# A minibinder for an Acidobacteriota SRPBCC family protein

The target was an SRPBCC family protein from an Acidobacteriota bacterium.

Target sequence: MRKERFTKESEVHGSPEDVFAWHEQPGAVEKLTPPWERAEVVESPGSLKAGTIVKFKVFTGPIWKLWVAEHVEYDPPRLFVDIQRQGPFAYWHHRHRFEPTGRGTTLMTDEIEYELPLSWISHLIAGNFVRSKLQRMFDYRHQVVQEAFKTIQQRDQEKQ

Starting binder: MTFEEFKEKVTEYFKEFLEEAKEQNADVQLVAIFAYVFLEYLKAKQDEGEEEGNKYKLFSYEELEKLKEAALEVIETGDPEKLMEVFEEALENK

The predicted pose of the binder on its target:
């Protein structure tokens, strides 16, 4: 079965170093979790370095499943990558890219390759639902990061 | 898309989902999760259809809740048979 791709890209008003470091702060995972996503952080050591394991209980109604992610690439301030070790996908590979725009801002890109565990789920209805859910989630995540850096930009302009 | 076309599409995909899950001896927790997600999608779809009428209102909220309960039972029984039965019963009133 073919792997699916999802991409979300936004400009963030901060340097790649600052935007990457924001993701390394304690509590970043919780801030990036949308309020409509029922997930409980079980283990989050706060590191993005390769070998780091992050665990969530992910809820679907009364059902939960343990989602275990492993960080596998760490190239600050440009890139970090996580994969699924355990969870609802057959395959999950998530690149987080931070590229300079040439204007003192960052092009922040989330690139996800994923595959669902049963081939018929990837068909029209189920596949569109998963893609739609990813779109909503990453729209929220990108807005959170963008808002965090709007305050910083305003303060820098006032100091000038 | 008409109500009949929507009904046929939902019927086909849900039955194929359950048949493939059984044939592949799929993890029952994942079967329950994806059945539950699909039923939430159906609810959301019919909630969105107010402006264009009720062409997406295939199941009542009560029927959707019964289907979700049947999906949870798959975890305990290991067999999606009851879920298929509840689904077919819900369709007979359509």
């Amino acid at each position: 079965m073919r792997k699916e791709r999802f991409t979300k890209e936004s400009e963030v008003h901060g340097s790649p170093e600052d935007v990457f470091a924001w993701h390394e702060q304690p509590g970043a995972v919780e801030k990036l979790t949308p309020p409509w996503e029922r997930a409980e952080v079980v283990e989050s050591p706060g590191s993005l370095k390769a070998g780091t394991i992050v665990k969530f209980k992910v809820f679907t109604g009364p059902i939960w499943k343990l989602w275990v992610a492993e960080h596998v690439e760490y190239d600050p301030p440009r890139l970090f990558v996580d994969i699924q070790r355990q969870g609802p996908f057959a395959y999950w590979h998530h690149r987080h890219r931070f590229e300079p725009t040439g204007r003192g801002t960052t092009l922040m890109t989330d690139e996800i390759e994923y595959e669902l565990p049963l081939s018929w789920i990837s068909h029209l209805i189920a596949g569109n639902f998963v893609r739609s859910k990813l779109q909503r989630m990453f729209d929220y995540r990108h807005q959170v990061v963008q808002e965090a850096f709007k305050t910083i930009q305003q303060r820098d302009q006032e100091k000038q | 898309m008409t109500f009949e076309e929507f009904k046929e599409k939902v019927t086909e995909y849900f039955k194929e989902f359950l048949e493939e899950a059984k044939e592949q001896n799929a993890d029952v927790q994942l079967v329950a999760i994806f059945a539950y997600v699909f039923l939430e999608y159906l609810k959301a779809k019919q909630d969105e259809g107010e402006e264009e009428g009720n062409k997406y209102k295939l199941f009542s909220y009560e029927e959707l809740e019964k289907l979700k309960e049947a999906a949870l039972e798959v975890i305990e029984t290991g067999d999606p048979e009851k879920l298929m039965e509840v689904f077919e019963e819900a369709l007979e009133n359509k």

All structures and effects described here came from computation, and none was measured in an experiment.

## The binder's three helices

The first variant combined Gln24Tyr in helix 1 with Ile33Val and Tyr36Arg in helix 2, and was predicted to bind worse than the starting design. Neither could be placed reliably on the target, so no contacts explained the difference. The starting design remained the template, the best design so far, on which new swaps were made.

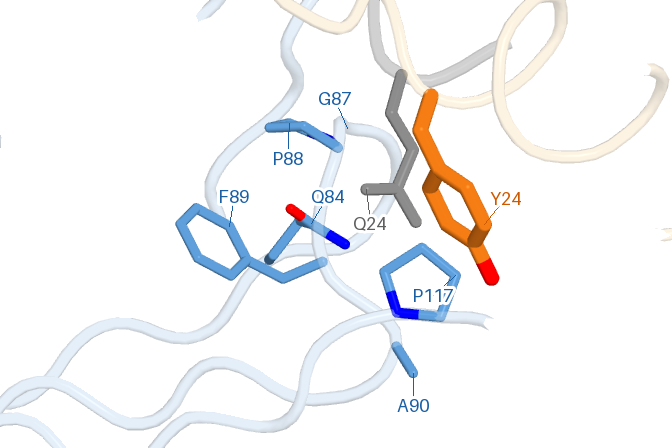
Gln24Tyr near target Pro88, Phe89 and Pro117, with the old binder laid onto the new pose, the old side chain gray, the new one orange and target residues blue. These views use one predicted model apiece and draw its polar contacts as dashes; a bond that most other predictions lack is treated as absent in the text.

Glu16Arg and Glu20Leu in helix 1, together with Leu72Arg in helix 3, came out behind in the prediction. The swaps made the binder considerably more positive, but with its placement still uncertain, the loss could not be traced to charge. They were dropped.

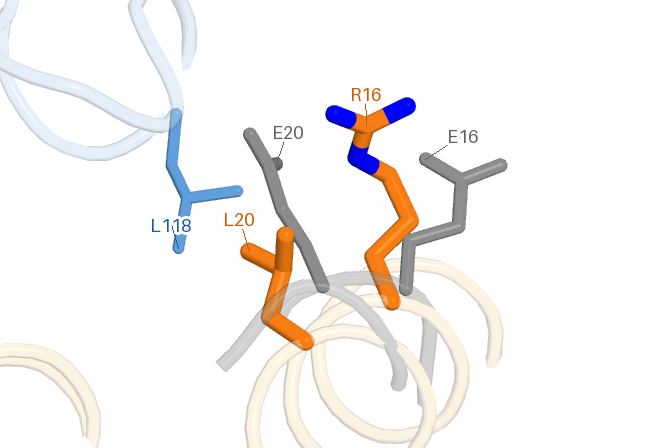
Glu20Leu and Glu16Arg with target Leu118, the old binder laid onto the new pose.

Ile33Phe alone left predicted binding about the same. An aromatic ring offers a broader nonpolar surface than isoleucine, yet this did not settle the binder in a definite position, and the template stayed as it was.

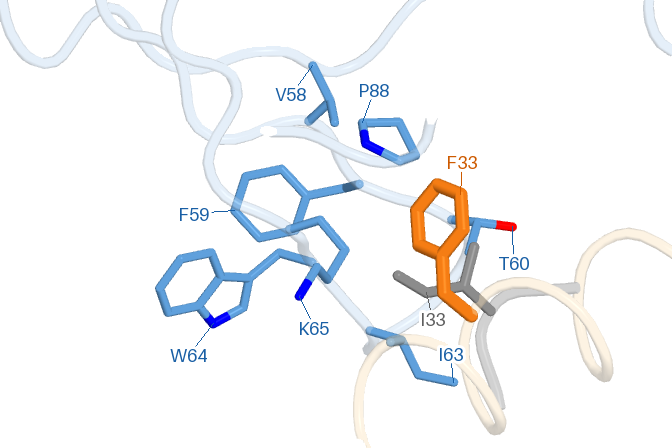
Ile33Phe with target Thr60, Ile63, Lys65 and Pro88.

The same Ile33Phe, joined by Tyr13Asp in helix 1 and Ala44Ser in helix 2, was predicted to improve binding. A credible interface now appeared. Phe33 rested against the target's strand residues Thr60, Ile63 and Lys65 and its loop residue Pro88. Asp13 met His123 and Leu124 on a target helix, while Ser44 made no consistent contact. Since Phe33 had not sufficed alone, at least one of its companions probably mattered. This variant became the template.

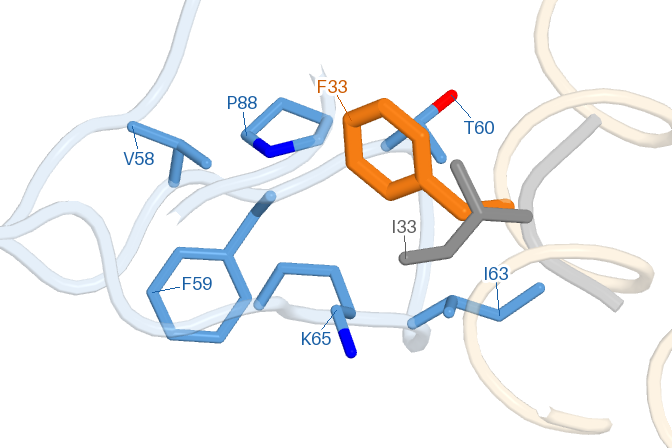
Ile33Phe with target Val58, Thr60, Ile63, Lys65 and Pro88.

## Around target Leu124 and Phe129

Tyr41Met, in helix 2, was predicted to impair binding. Tyrosine had lain against target Phe129 and Ser132, and with methionine the binder's placement became uncertain again. In this arrangement, the rigid ring may have given support that a flexible chain could not. Tyr41 stayed.

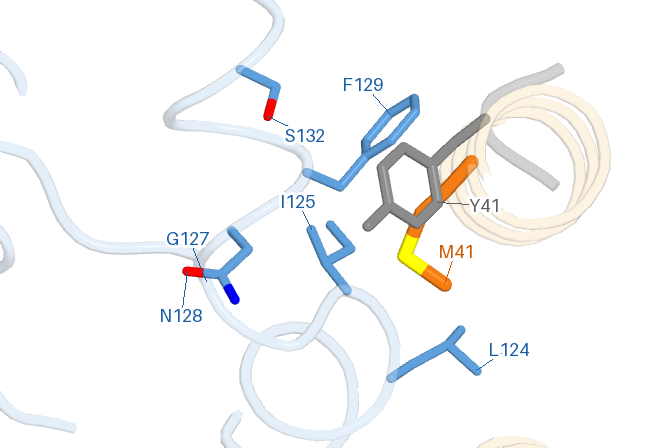
Tyr41Met with target Ile125, Phe129 and Ser132.

For Asp13Val, the predicted effect was negative. Aspartate had touched target His123 and Leu124, whereas the valine variant had no dependable binding position. A nonpolar side chain might seem a good neighbor for leucine, but valine is less favorable in helices and cannot offer histidine a polar partner. Either could have contributed, and the swap was discarded.

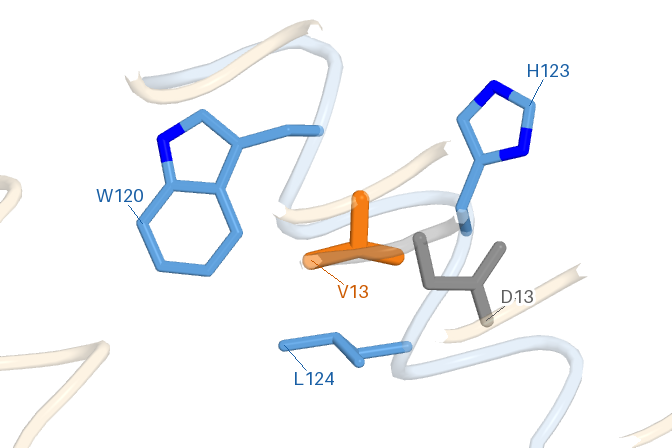
Asp13Val with target Trp120, His123 and Leu124.

## Along the face of helix 2

Leu30Asp, Phe34Tyr and Phe38Tyr together were expected to enhance affinity. Binder residue 30 traded a nonpolar contact with target Pro117 for a salt bridge to Lys65 and a contact with Trp120. Phe34 had touched a broad patch including Pro88, Trp120, Ile121 and Phe129, while Tyr34 lay against Pro88, Ile121 and Ile125. The ring at position 38 moved from target Phe129 to Leu124.

The whole binder had shifted. Its Phe14 and Phe17 reached target Leu124, and its Ala21 reached Trp120. Meanwhile, binder Asp27 gave up its salt bridge to Lys65, Phe33 lost Pro88 and Val37 lost Lys133. The bridge had therefore changed hands, and the gain may have come from the new fit as a whole. All three swaps entered the template.

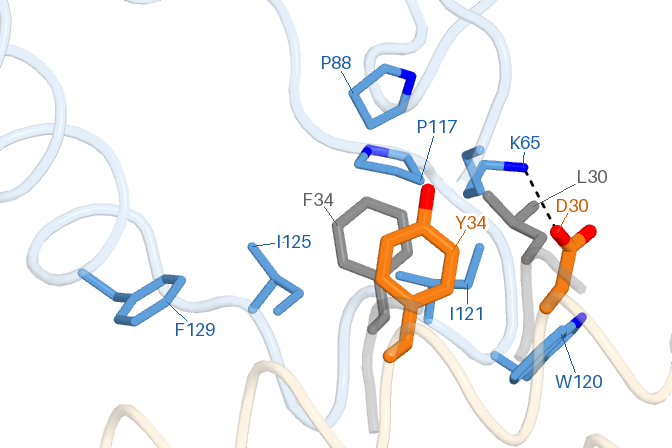
Phe34Tyr and Leu30Asp with target Lys65, Pro88, Trp120, Ile121 and Ile125.

A variant with Asp13His, Phe33Asn and Tyr36His came out far behind in the prediction. In the template, Asp13 touched target His123, Phe33 covered Thr60 and Ile63 through Lys65, and Tyr36 followed the turn from Thr60 to Ile63. The variant could not be positioned with confidence. Replacing both rings with smaller, more polar groups plausibly removed much of the nonpolar contact, though His13 could also have contributed. None was kept.

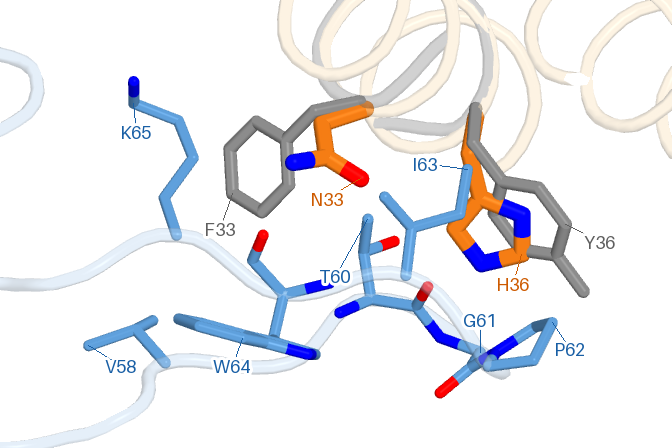
Phe33Asn and Tyr36His with target Thr60 through Lys65, the variant laid onto the earlier design's pose.

Tyr34Val was expected to reduce affinity. Valine still touched target Ile121 and picked up Trp120, but lost Pro88 and Ile125. Being nonpolar was apparently not enough here, and the site seemed to need the reach of a ring. Tyr34 was retained.

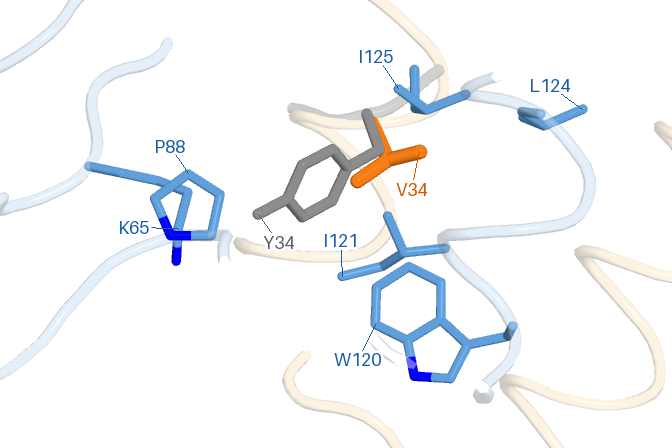
Tyr34Val with target Pro88, Trp120, Ile121 and Ile125.

The combination of Ala26Trp, Asp30Ile and Glu40Asn was predicted to bind far worse. Ala26, in the loop before helix 2, had sat against target Trp120. Asp30 had touched the same ring and paired with Lys65, while Glu40 only grazed Thr60. No reliable arrangement survived the swaps. Isoleucine cannot form a salt bridge, and tryptophan may have overfilled alanine's space, but these effects could not be separated. The template was unchanged.

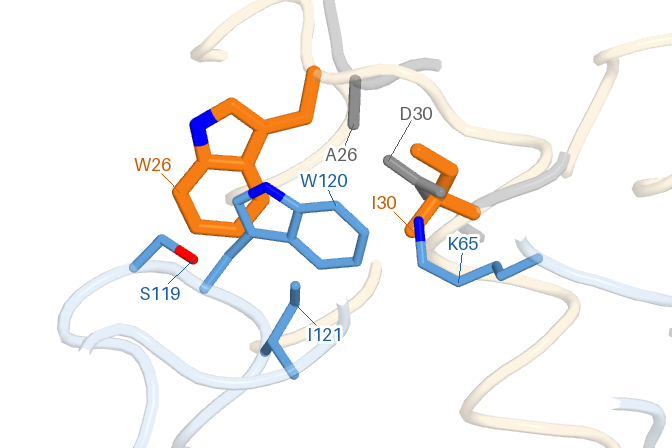
Ala26Trp and Asp30Ile with target Lys65 and Trp120, the variant laid onto the earlier design's pose.

## The edges of the interface

Gln29Asn paired with Tyr41Met, both in helix 2, came out ahead in the prediction. Gln29 had brushed target Ile63 and Trp64, and Asn29 brushed only Ile63. Where Tyr41 had touched Phe129, Met41 also reached Ile125 and Ala126. Binder Val37 moved from Phe129 to Ile125, and Phe14 left Leu124.

Tyr41Met had lost ground earlier, before the binder shifted. Its flexible chain may have suited the new arrangement better, although Asn29 could equally have supplied the gain. A swap's value can depend on its surroundings. Both were carried forward.

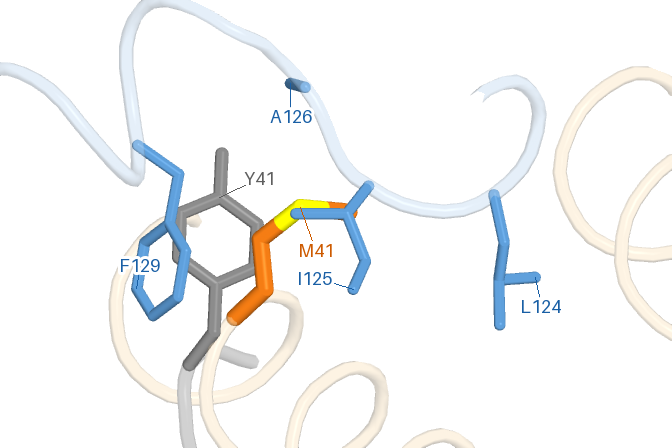
Tyr41Met with target Leu124, Ile125, Ala126 and Phe129.

Leu72Val, in helix 3, was predicted to bind better. Both side chains touched target Pro62 and Ile63, so the local contacts did not explain the gain. Elsewhere, binder Asn29 gained a hydrogen bond to the backbone of target Trp64, and Tyr34's contact with Pro88 firmed up. The shorter side chain perhaps let the binder settle more closely. Val72 joined the template.

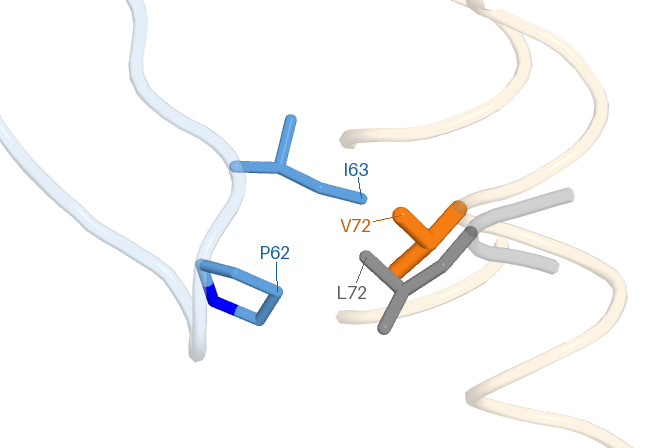
Leu72Val with target Pro62 and Ile63.

## Target Trp120 and the Thr60 to Lys65 stretch

Ala21Trp, Phe33Trp and Tyr36Ser together were expected to reduce affinity sharply. Ala21 had fitted against target Trp120, but Trp21 found no lasting partner. Trp33 kept most of phenylalanine's contacts and added Val58 and Phe59, while losing Pro88. Ser36 touched and hydrogen-bonded to Thr60 but left Gly61, Pro62 and Ile63, although binder Ala32 now met Ile63. The new contacts apparently could not make up for those lost, and the swaps were set aside.

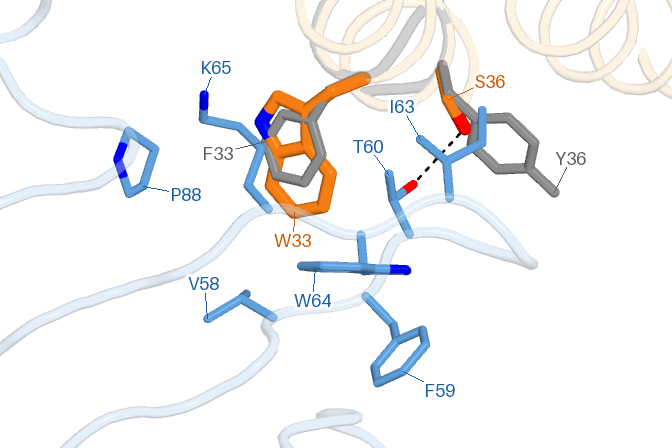
Phe33Trp and Tyr36Ser with target Val58, Phe59, Thr60, Ile63 and Pro88.

For Phe17Tyr with Tyr36Gln, the predicted effect was strongly negative. Tyr17 kept target Trp120 but lost Leu124, and Gln36 kept Thr60 and Ile63 but lost Gly61 and Pro62. The binder shifted, taking its Glu20, Ala21 and Ala26 off Trp120, while its Met1, Phe6 and Lys9 met target Leu124, Ile125 and Ser122, respectively. Either the added hydroxyl at 17 or the missing ring at 36 could have upset the fit. Neither was adopted.

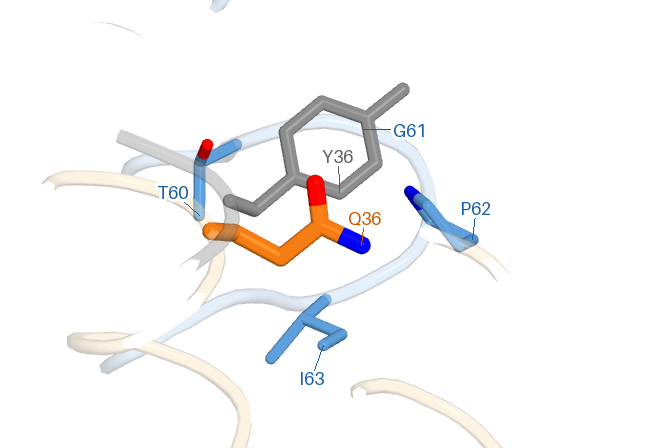
Tyr36Gln with target Thr60, Gly61, Pro62 and Ile63.

Glu20Arg, Ala21Arg and Met41His were predicted to impair binding severely. Arg20 still lay against target Trp120, as glutamate had, but Arg21 lost alanine's contact with that ring. His41 kept Phe129 without Ile125 or Ala126, and binder Val37 also lost Ile125. Like tryptophan, arginine may have been too large for position 21, while histidine was probably a poor match for the nonpolar patch. The template stood.

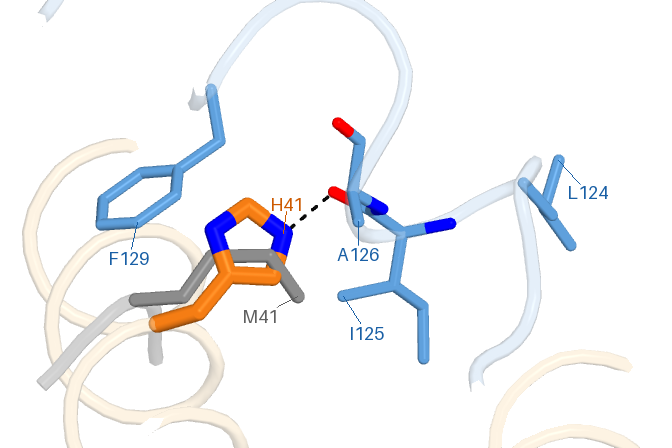
Met41His with target Leu124, Ile125, Ala126 and Phe129.

Phe33Asp was predicted to bind far worse. Aspartate formed a hydrogen bond with target Thr60 and a salt bridge with Lys65, but gave up the ring's contacts with Ile63, Trp64 and Pro88. Binder Tyr34 also lost Pro88, and Val37 lost Thr60. Burying a charge means stripping away its water, and the new polar bonds probably could not repay both that cost and the lost nonpolar surface. Phe33 stayed.

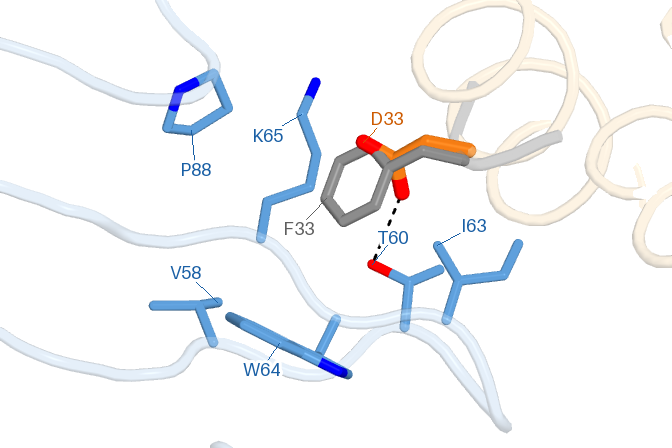
Phe33Asp with target Thr60, Ile63, Trp64, Lys65 and Pro88.

## What the target wants from a binder

The best design overall was the Leu72Val variant, which also carried Tyr13Asp, Gln29Asn, Leu30Asp, Ile33Phe, Phe34Tyr, Phe38Tyr, Tyr41Met and Ala44Ser. It was predicted to bind far better than the start, with a confidently modelled interface.

Final binder: MTFEEFKEKVTEDFKEFLEEAKEQNADVNDVAFYAYVYLEMLKSKQDEGEEEGNKYKLFSYEELEKLKEAAVEVIETGDPEKLMEVFEEALENK

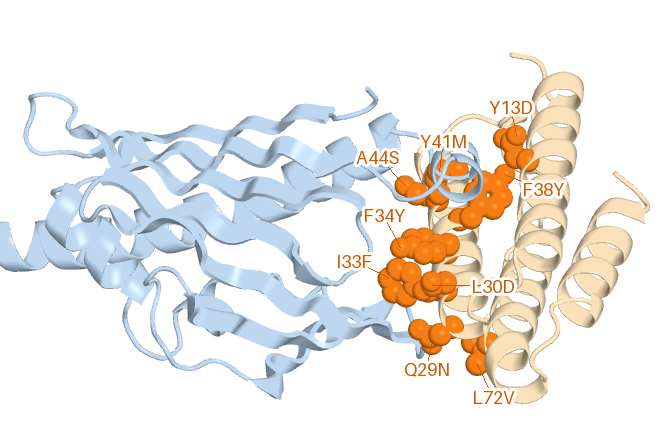
The final complex, with the target pale blue, the binder pale orange and side chains that differ from the start as orange spheres.

The predictions favored a largely nonpolar face on helix 2, built around aromatic rings. Binder Phe33 covered the target's strands, and Tyr34 lay against Pro88, Pro117 and Ile121 while hydrogen-bonding to the Pro88 backbone. Single swaps supported both positions. Tyr36 covered the Thr60 to Ile63 turn, and every variant replacing it fell behind, though always alongside other swaps.

Around this core, the favored design placed aliphatic side chains on nonpolar target patches: Val37 and Met41 at Ile125, Met41 also at Ala126 and Phe129, and Val72 and Ile75 at Ile63. Binder Phe17 and Tyr38 covered Leu124, while Phe17, Glu20 and the small Ala21 and Ala26 surrounded Trp120. Polar residues had specific partners, with binder Asn29 bonded to the Trp64 backbone and Asp30 paired with Lys65.

The predictions argued most directly against a negative charge at binder position 33 and a short side chain at 34. More tentatively, they disfavored bulk at 21 or 26, removing the charge at 30, histidine at 41, and trading the ring at 36 for a small polar group.